The target is a DUF3558 domain-containing protein.

Target sequence: MFPGGCTNVSDTETSSISGQSARQGLIEPCELITREDAERILGEPVLKGERSEQEAVGLKLCMYNPVDTNSWGFLQVALTQSAFMPENGLPPSDIFFSIRDAMSETRQDLEGLGDSAFIATGGLYLLKDEYYISIGAGNIDRPDVQERLKRAGKQALERLELLL

Starting nanobody (VHH), numbered sequentially along the chain: QVQLQESGGGLVQAGGSLRLSCAASGRTSGRPFTGWFRQAPGKEREFVAAVIWNGVLTYNADSVKGRFTISRDNAKNTVSLQMNSLKPEDTAVYYCAAFSLPEILNEEKAYWGQGTQVTVSS

The two are predicted to dock like this:
Amino acid sequence: MFPGGCTNVSDTETSSISGQSARQGLIEPCELITREDAERILGEPVLKGERSEQEAVGLKLCMYNPVDTNSWGFLQVALTQSAFMPENGLPPSDIFFSIRDAMSETRQDLEGLGDSAFIATGGLYLLKDEYYISIGAGNIDRPDVQERLKRAGKQALERLELLL
Amino acid sequence: QVQLQESGGGLVQAGGSLRLSCAASGRTSGRPFTGWFRQAPGKEREFVAAVIWNGVLTYNADSVKGRFTISRDNAKNTVSLQMNSLKPEDTAVYYCAAFSLPEILNEEKAYWGQGTQVTVSS
Repeated sequence: MFPGGCTNVSDTETSSISGQSARQGLIEPCELITREDAERILGEPVLKGERSEQEAVGLKLCMYNPVDTNSWGFLQVALTQSAFMPENGLPPSDIFFSIRDAMSETRQDLEGLGDSAFIATGGLYLLKDEYYISIGAGNIDRPDVQERLKRAGKQALERLELLL
Repeated sequence: QVQLQESGGGLVQAGGSLRLSCAASGRTSGRPFTGWFRQAPGKEREFVAAVIWNGVLTYNADSVKGRFTISRDNAKNTVSLQMNSLKPEDTAVYYCAAFSLPEILNEEKAYWGQGTQVTVSS
């Protein structure tokens, strides 16, 4: 039985909405950086992204670990978004700027990446609209880690813009 | 490097209160949050509460919302957890930790205290 019972061809927009309604609610960080993206960025095969979340802080996480158990490579993608914040939670932008201010003495600000971005202990921190993304890839004192972080940040932002 | 020292644990009857304190020494600039996790026997460690360095952001797990209040005293570099209306299911070792938000889910990268026992008798 179709909704309304008298639905005609003009209601085909309903089927596209039903097929796309999941993305209106929540974005998954494994969608911002796919397994294939992570393998390209790390230069080695990785396991399927491991998903986890903490509702109390509005946090979703995707973790890519290498297939080679002797490798130190990994890619961690965290996302804070308004749709997943607890009731009366602060906006993701307020959270981002509070964290940025906490790292004012040690952060390296980046230009041209989202609304605001920086590298500091823990990785890359990126804000676009009300989407706060952080990415970890290891010790930021290493130039190759910083390059991986910048590539991952750019990829995550590109995919975020496609999903909005 | 940061070192974290918990205090204030103990035995209390259900419905009672306890106040835990966490003193930090050393730099925590790489970890903007300080907070509490707990681990009951036979269970995985779980997030309880967090506060950011300047005190304006706090979080509480749903299981303790309305009963526990986290606060920060930057002059003393301490974080406190006021635990009211305690229940037997709050019995656990409580750990102070310094962390970034993703480390709530990737605990090996956080800094950890030694833990303090809280026991709530019925």

All structures and changes in binding described here are computational predictions, not measurements.

We begin with S100L, in CDR3 of the binder, where the small, polar Ser100 has no steady contact with the target. Modeling suggests that the binder loses affinity upon this change. Leu100 reaches the target's Tyr125, but the hydrogen bond from the binder's Asn106 to the target's Gln76 disappears. The new contact may not repay the loss of that bond. The starting sequence remains our working design, the best so far.

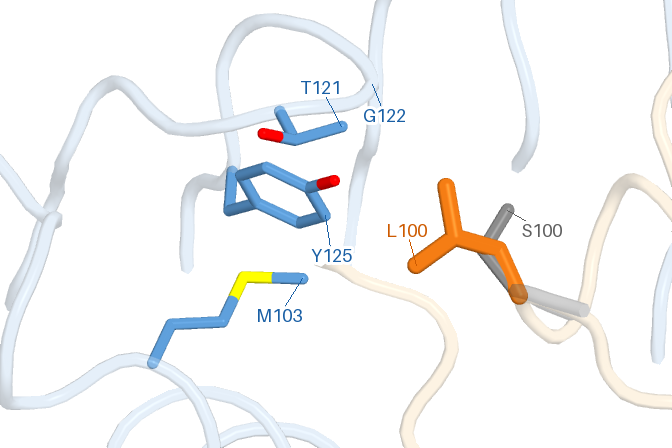
S100L, with the old side chain in gray, the new one in orange, and target residues Met103, Thr121, Gly122 and Tyr125 in blue. Throughout, dashed lines are the polar contacts of just the one model drawn; the text goes by what most predictions agree on, which may be fewer bonds.

Y59R puts an arginine in CDR2, where Tyr59 rests against Val57 in a target loop. Frankly, the mutant looks like a large step backward in predicted binding. The model can no longer place the binder with confidence, so there are no new contacts to read. A flexible, charged side chain is probably a poor substitute for an aromatic ring beside valine.

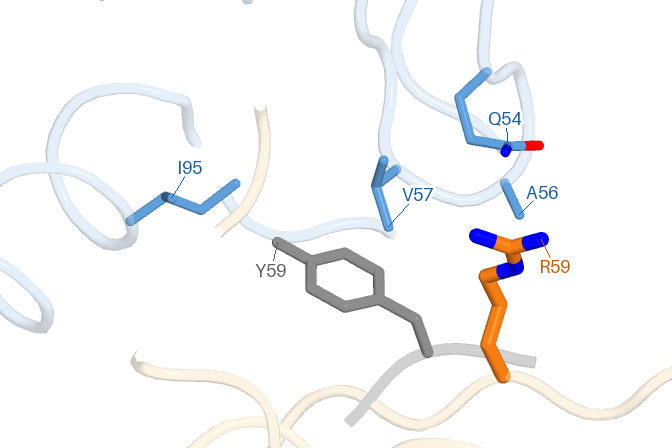
Y59R, with target residues Gln54, Ala56, Val57 and Ile95.

Now consider P32M in CDR1, where Pro32 lies against Met103 of a target helix. Compared with the working design, this binder shows a large loss of predicted affinity, and its position on the target becomes uncertain. Methionine is also nonpolar, but it does not restrain the backbone as proline does, so the loop may lose a useful shape.

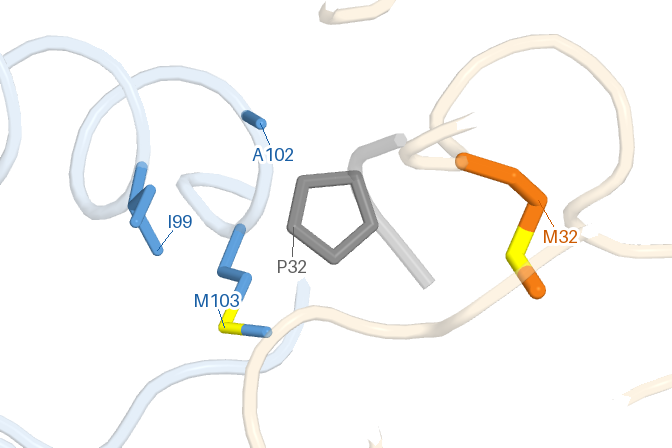
P32M, overlaid on the working design's pose, with target residues Ile99, Ala102 and Met103.

L105P changes a CDR3 leucine that sits against the target's strand residues Ser52, Glu53, Gln54, Leu59 and Leu61. Benchmarked against the working design, the variant ranks far lower for predicted binding. No reliable complex emerges. Proline has less reach than leucine and restricts the backbone, so it may both vacate this patch and distort CDR3.

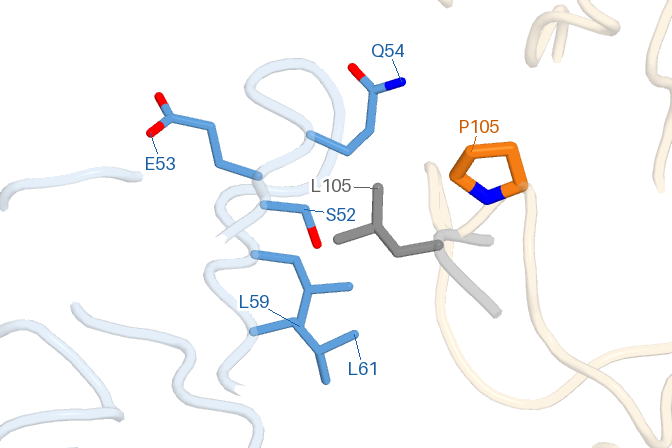
L105P, overlaid on the working design's pose, with target residues Ser52, Glu53, Gln54, Leu59 and Leu61.

L105Y offers the same strand patch a tyrosine in place of leucine. Modeling suggests that affinity falls sharply, and it gives no dependable binding geometry. Tyrosine is longer and flatter than leucine and ends in a polar hydroxyl, which the site may be unable to accommodate.

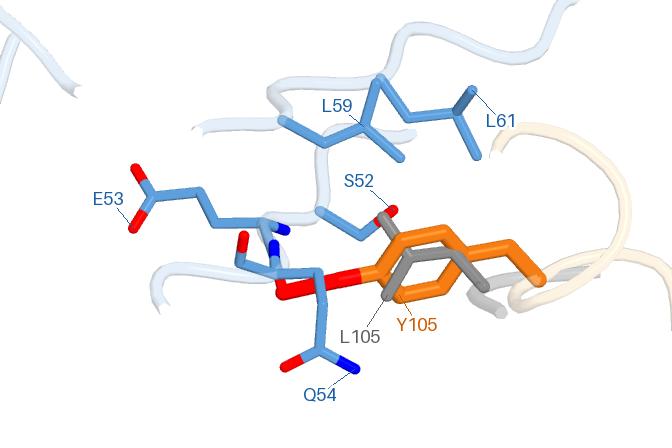
L105Y, with target residues Ser52, Glu53, Gln54, Leu59 and Leu61.

Elsewhere in CDR3, L101N replaces a leucine that touches the target's Val57. In the predictions, this mutant looks like a major setback, with no trustworthy placement on the target. Asparagine is close to leucine in size, so polarity is the likelier cause: an amide is costly to bury without hydrogen-bond partners.

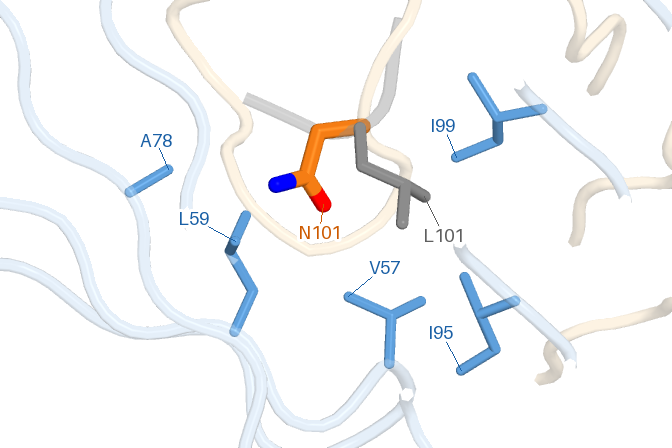
L101N, overlaid on the working design's pose, with target residues Val57, Leu59, Ala78, Ile95 and Ile99.

L105W puts tryptophan where the binder's Leu105 meets the target strands around Leu59 and Leu61. Relative to the working design, the binder shows a steep drop in computed affinity. How it would sit on the target is unclear. Tryptophan has plenty of nonpolar surface, which suggests that hydrophobicity cannot make up for the wrong size or shape here.

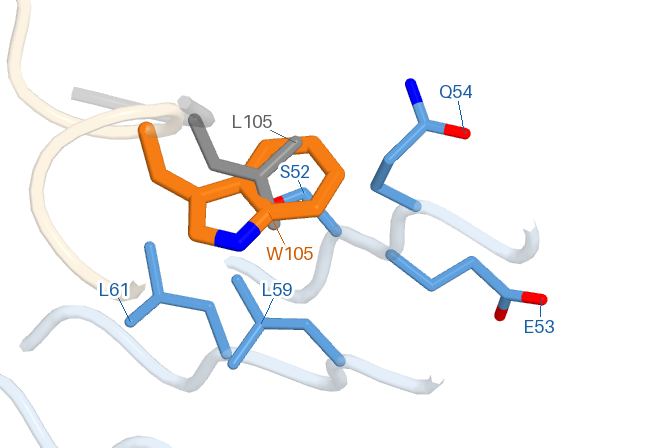
L105W, overlaid on the working design's pose, with target residues Ser52, Glu53, Gln54, Leu59 and Leu61.

V56K takes us back to CDR2, where Val56 only grazes the target's Ser98. Set against the working design, the variant ranks higher for predicted binding. Lys56 itself finds no steady partner. The binder's Trp53 gains a contact with the target's Asp101, while its Pro32 and Ile52 lose theirs with the target's Met103 and Ile99, respectively. These shifts do not clearly explain the gain, though lysine may suit a largely exposed position better than valine. V56K joins the working design.

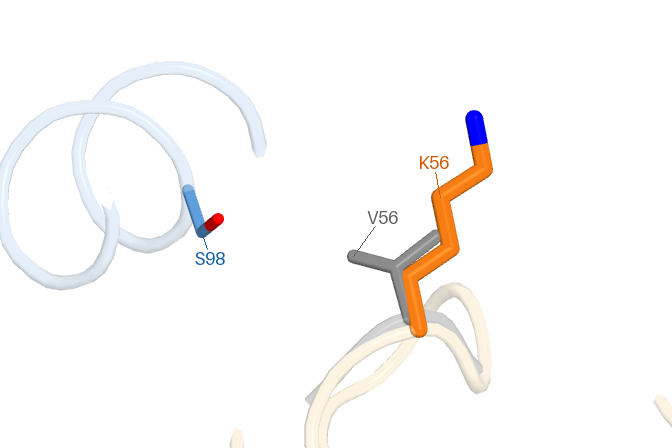
V56K, with target residue Ser98.

G30D adds an acidic side chain in CDR1, where Gly30 just brushes the target's Met103 and Thr121. Modeling suggests that the binder loses affinity, although Asp30 makes firmer contact with Thr121. Partly burying a charge, or giving up glycine's backbone freedom, may cost more than that contact returns.

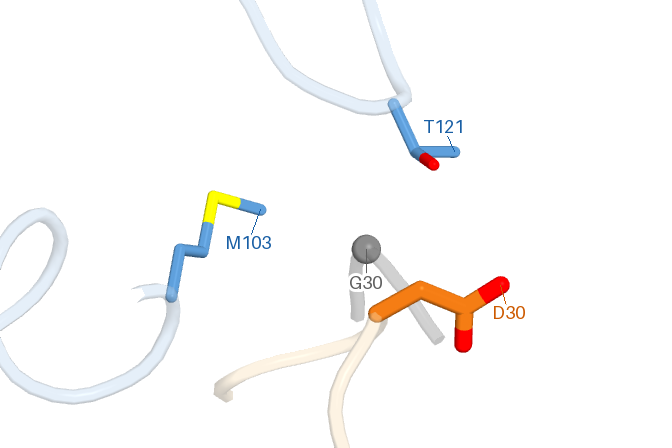
G30D, with target residues Met103 and Thr121.

L57S changes a CDR2 leucine that nestles against the target's Leu90, in a loop, and Ile95, in a helix. The mutant looks like a step backward in modeled binding. Ser57 still touches Leu90 but no longer reaches Ile95. A short, polar side chain probably covers this greasy patch less well.

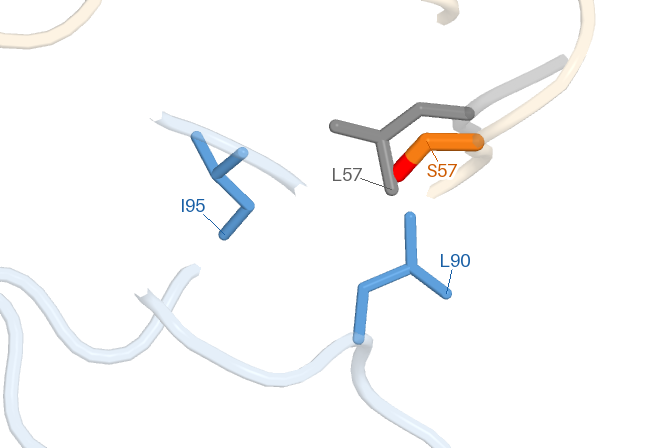
L57S, with target residues Leu90 and Ile95.

With L105F, phenylalanine replaces the leucine that contacts the target's Ser52, Glu53, Gln54, Leu59 and Leu61. In comparison to the working design, the binder shows a large loss of predicted affinity. Phe105 touches all the same residues, while the binder's Trp53 loses contact with the target's Asp101. Notice that having the same neighbors need not mean fitting equally well. The rigid ring may nudge the binder out of position.

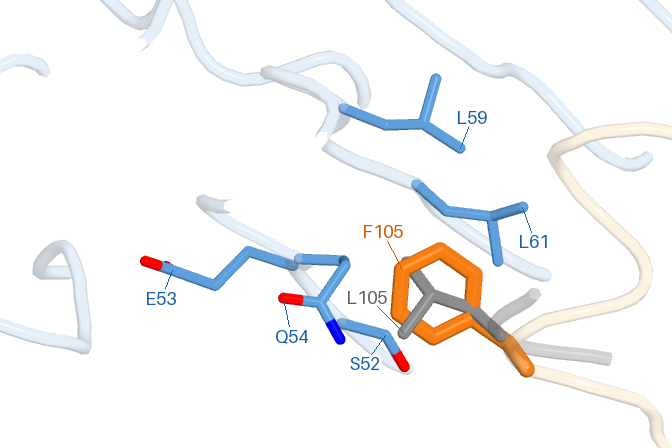
L105F, with target residues Ser52, Glu53, Gln54, Leu59 and Leu61.

S100L is now made in the design that carries Lys56, where Ser100 still lacks a steady target partner. Benchmarked against this working design, the variant ranks higher for computed binding. Leu100 now lies against the target's Thr121 instead of Tyr125, and the binder's Asn106 keeps its hydrogen bond to the target's Gln76. Leucine seems to help when it can add contact without disturbing that bond. The two backgrounds differ only by V56K, so the effect of one change can depend on another in a different loop. S100L is carried forward.

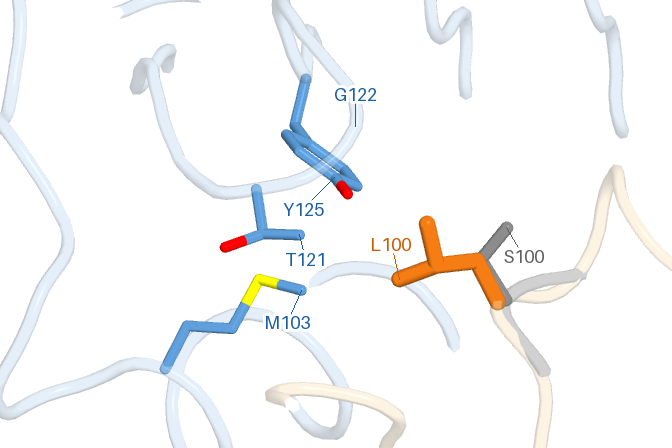
S100L, with target residues Met103, Thr121, Gly122 and Tyr125.

W53S exchanges a CDR2 tryptophan for serine. Trp53 leans on Asp101 and Ala102 of the target helix. Modeling suggests that the binder gains affinity upon this change. Ser53 makes only glancing contact with Ala102, so added packing is not an evident explanation. Perhaps the bulky ring crowds the helix, or serine leaves Asp101 better exposed to water. The working design now includes W53S.

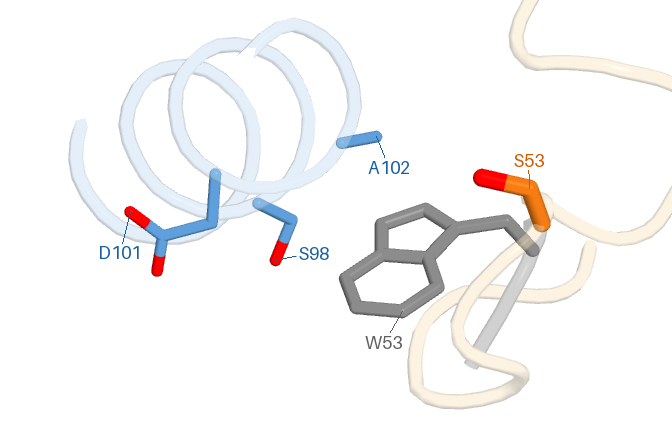
W53S, with target residues Ser98, Asp101 and Ala102.

F33H swaps one ring for another in CDR1, where Phe33 presses against the target's Ile99. The mutant looks like a big step backward in the predictions, and the model cannot settle on a bound arrangement. Histidine is smaller and much more polar than phenylalanine, so it is probably a poor partner for isoleucine.

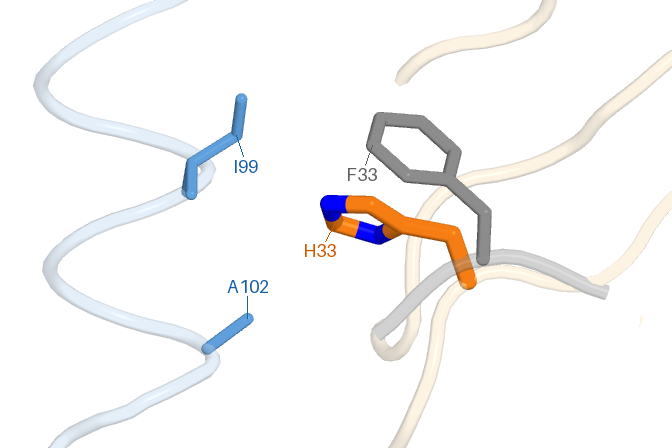
F33H, overlaid on the working design's pose, with target residues Ile99 and Ala102.

Also in CDR1, R31K changes an arginine that only skims the target's Thr121. Compared with the working design, the binder shows essentially no change in predicted affinity. Lys31 has no lasting target contact. Exchanging one positive residue for another at the rim probably alters little, and the working design keeps Arg31.

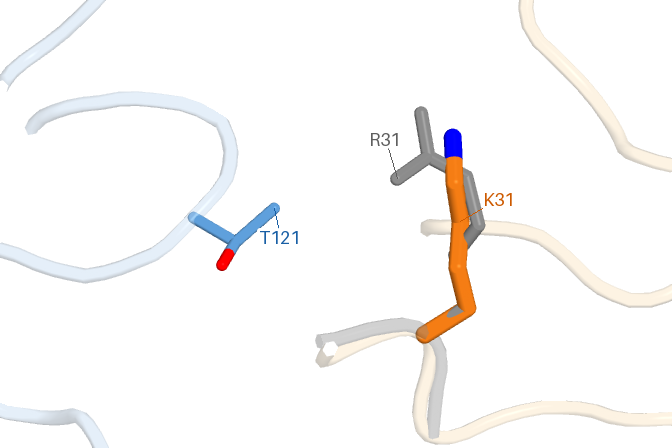
R31K, with target residue Thr121.

N106Q lengthens the CDR3 amide that hydrogen-bonds to the target's Gln76. Against the working design, the variant ranks about equally for modeled binding. Gln106 gives up the hydrogen bond and rests on the target's Leu61 instead. The two interactions may roughly offset each other. Asn106 stays.

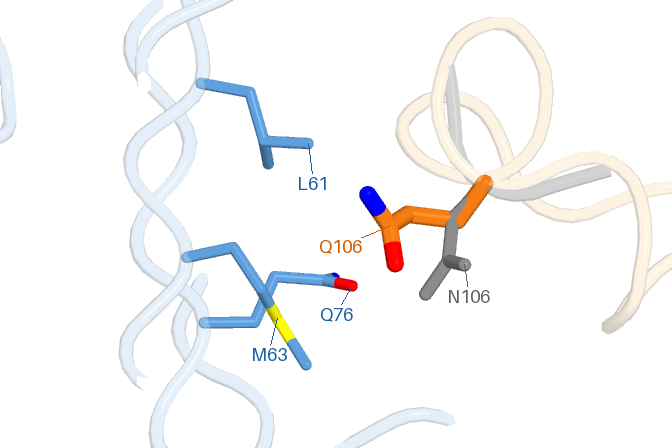
N106Q, with target residues Leu61, Met63 and Gln76.

L101F places an aromatic ring in CDR3, where Leu101 meets the target's Val57. Modeling suggests that the binder loses a great deal of affinity. Phe101 keeps that contact and also reaches the target's Leu59, Ile99 and Tyr132, and the binder's Pro32 regains the target's Met103. However, the binder's Phe47 parts from the target's Val57, and its Ile104 from the target's Gln54. The larger ring may act as a wedge, making contacts of its own while loosening the fit around it. Leu101 is retained.

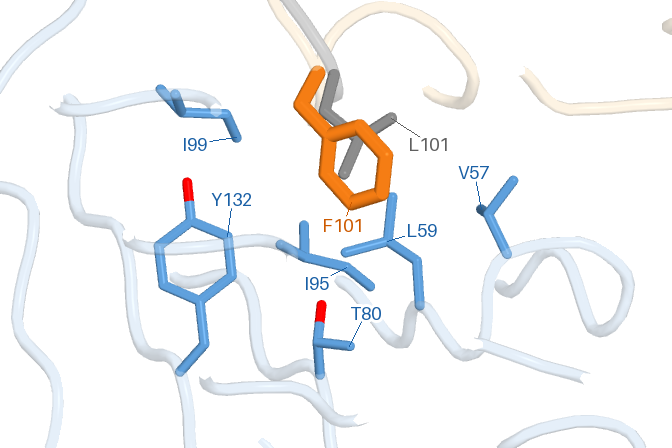
L101F, with target residues Val57, Leu59, Thr80, Ile95, Ile99 and Tyr132.

The best design overall carries W53S, V56K and S100L. It ranks far above the start for predicted binding, and its interface is modeled with confidence.

Final sequence: QVQLQESGGGLVQAGGSLRLSCAASGRTSGRPFTGWFRQAPGKEREFVAAVISNGKLTYNADSVKGRFTISRDNAKNTVSLQMNSLKPEDTAVYYCAAFLLPEILNEEKAYWGQGTQVTVSS

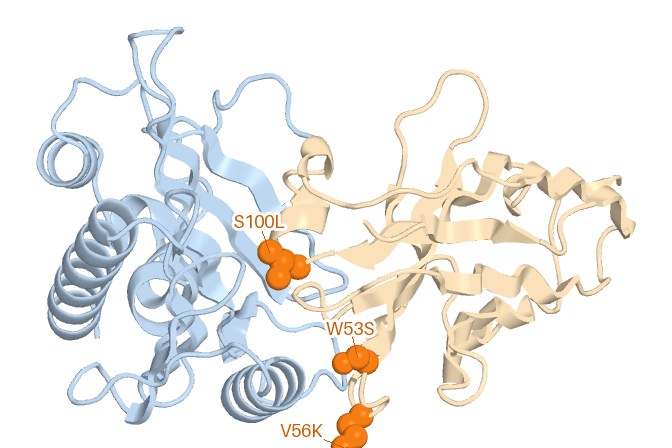
The final complex, with the target in pale blue, the binder in pale orange, and side chains that differ from the start as orange spheres.

What, then, does this target want from a binder? The predictions favor a mostly nonpolar interface with closely matched shapes. On the target's strands, they favor leucine at binder position 105, against Ser52, Glu53, Gln54, Leu59 and Leu61. Around the target's Val57, they favor the binder's Leu101 and Tyr59. On the helix and nearby loop, they favor the binder's Phe33 against Ile99, and its Leu57 against Leu90, Ile95 and Ser98. The binder's framework Phe47, along with Ile52, Pro102 and Ile104, completes this surface, though no variant tests those positions.

Around that core, the predictions favor a small serine at binder position 53, lysine at 56 and, with Lys56 present, leucine at 100 beside the target's Thr121. Arginine and lysine serve about equally at 31, as do asparagine and glutamine at 106. Gly30 and Pro32 are preferred to the replacements tried, possibly for the shape they give CDR1.

The predictions disfavor polar or charged replacements at binder positions 33, 57, 59 and 101, aromatic rings in place of Leu101 or Leu105, and proline at 105. At those two leucines, the predicted advantage lies with a medium-sized, branched, nonpolar side chain, even when a larger one touches as much of the target or more.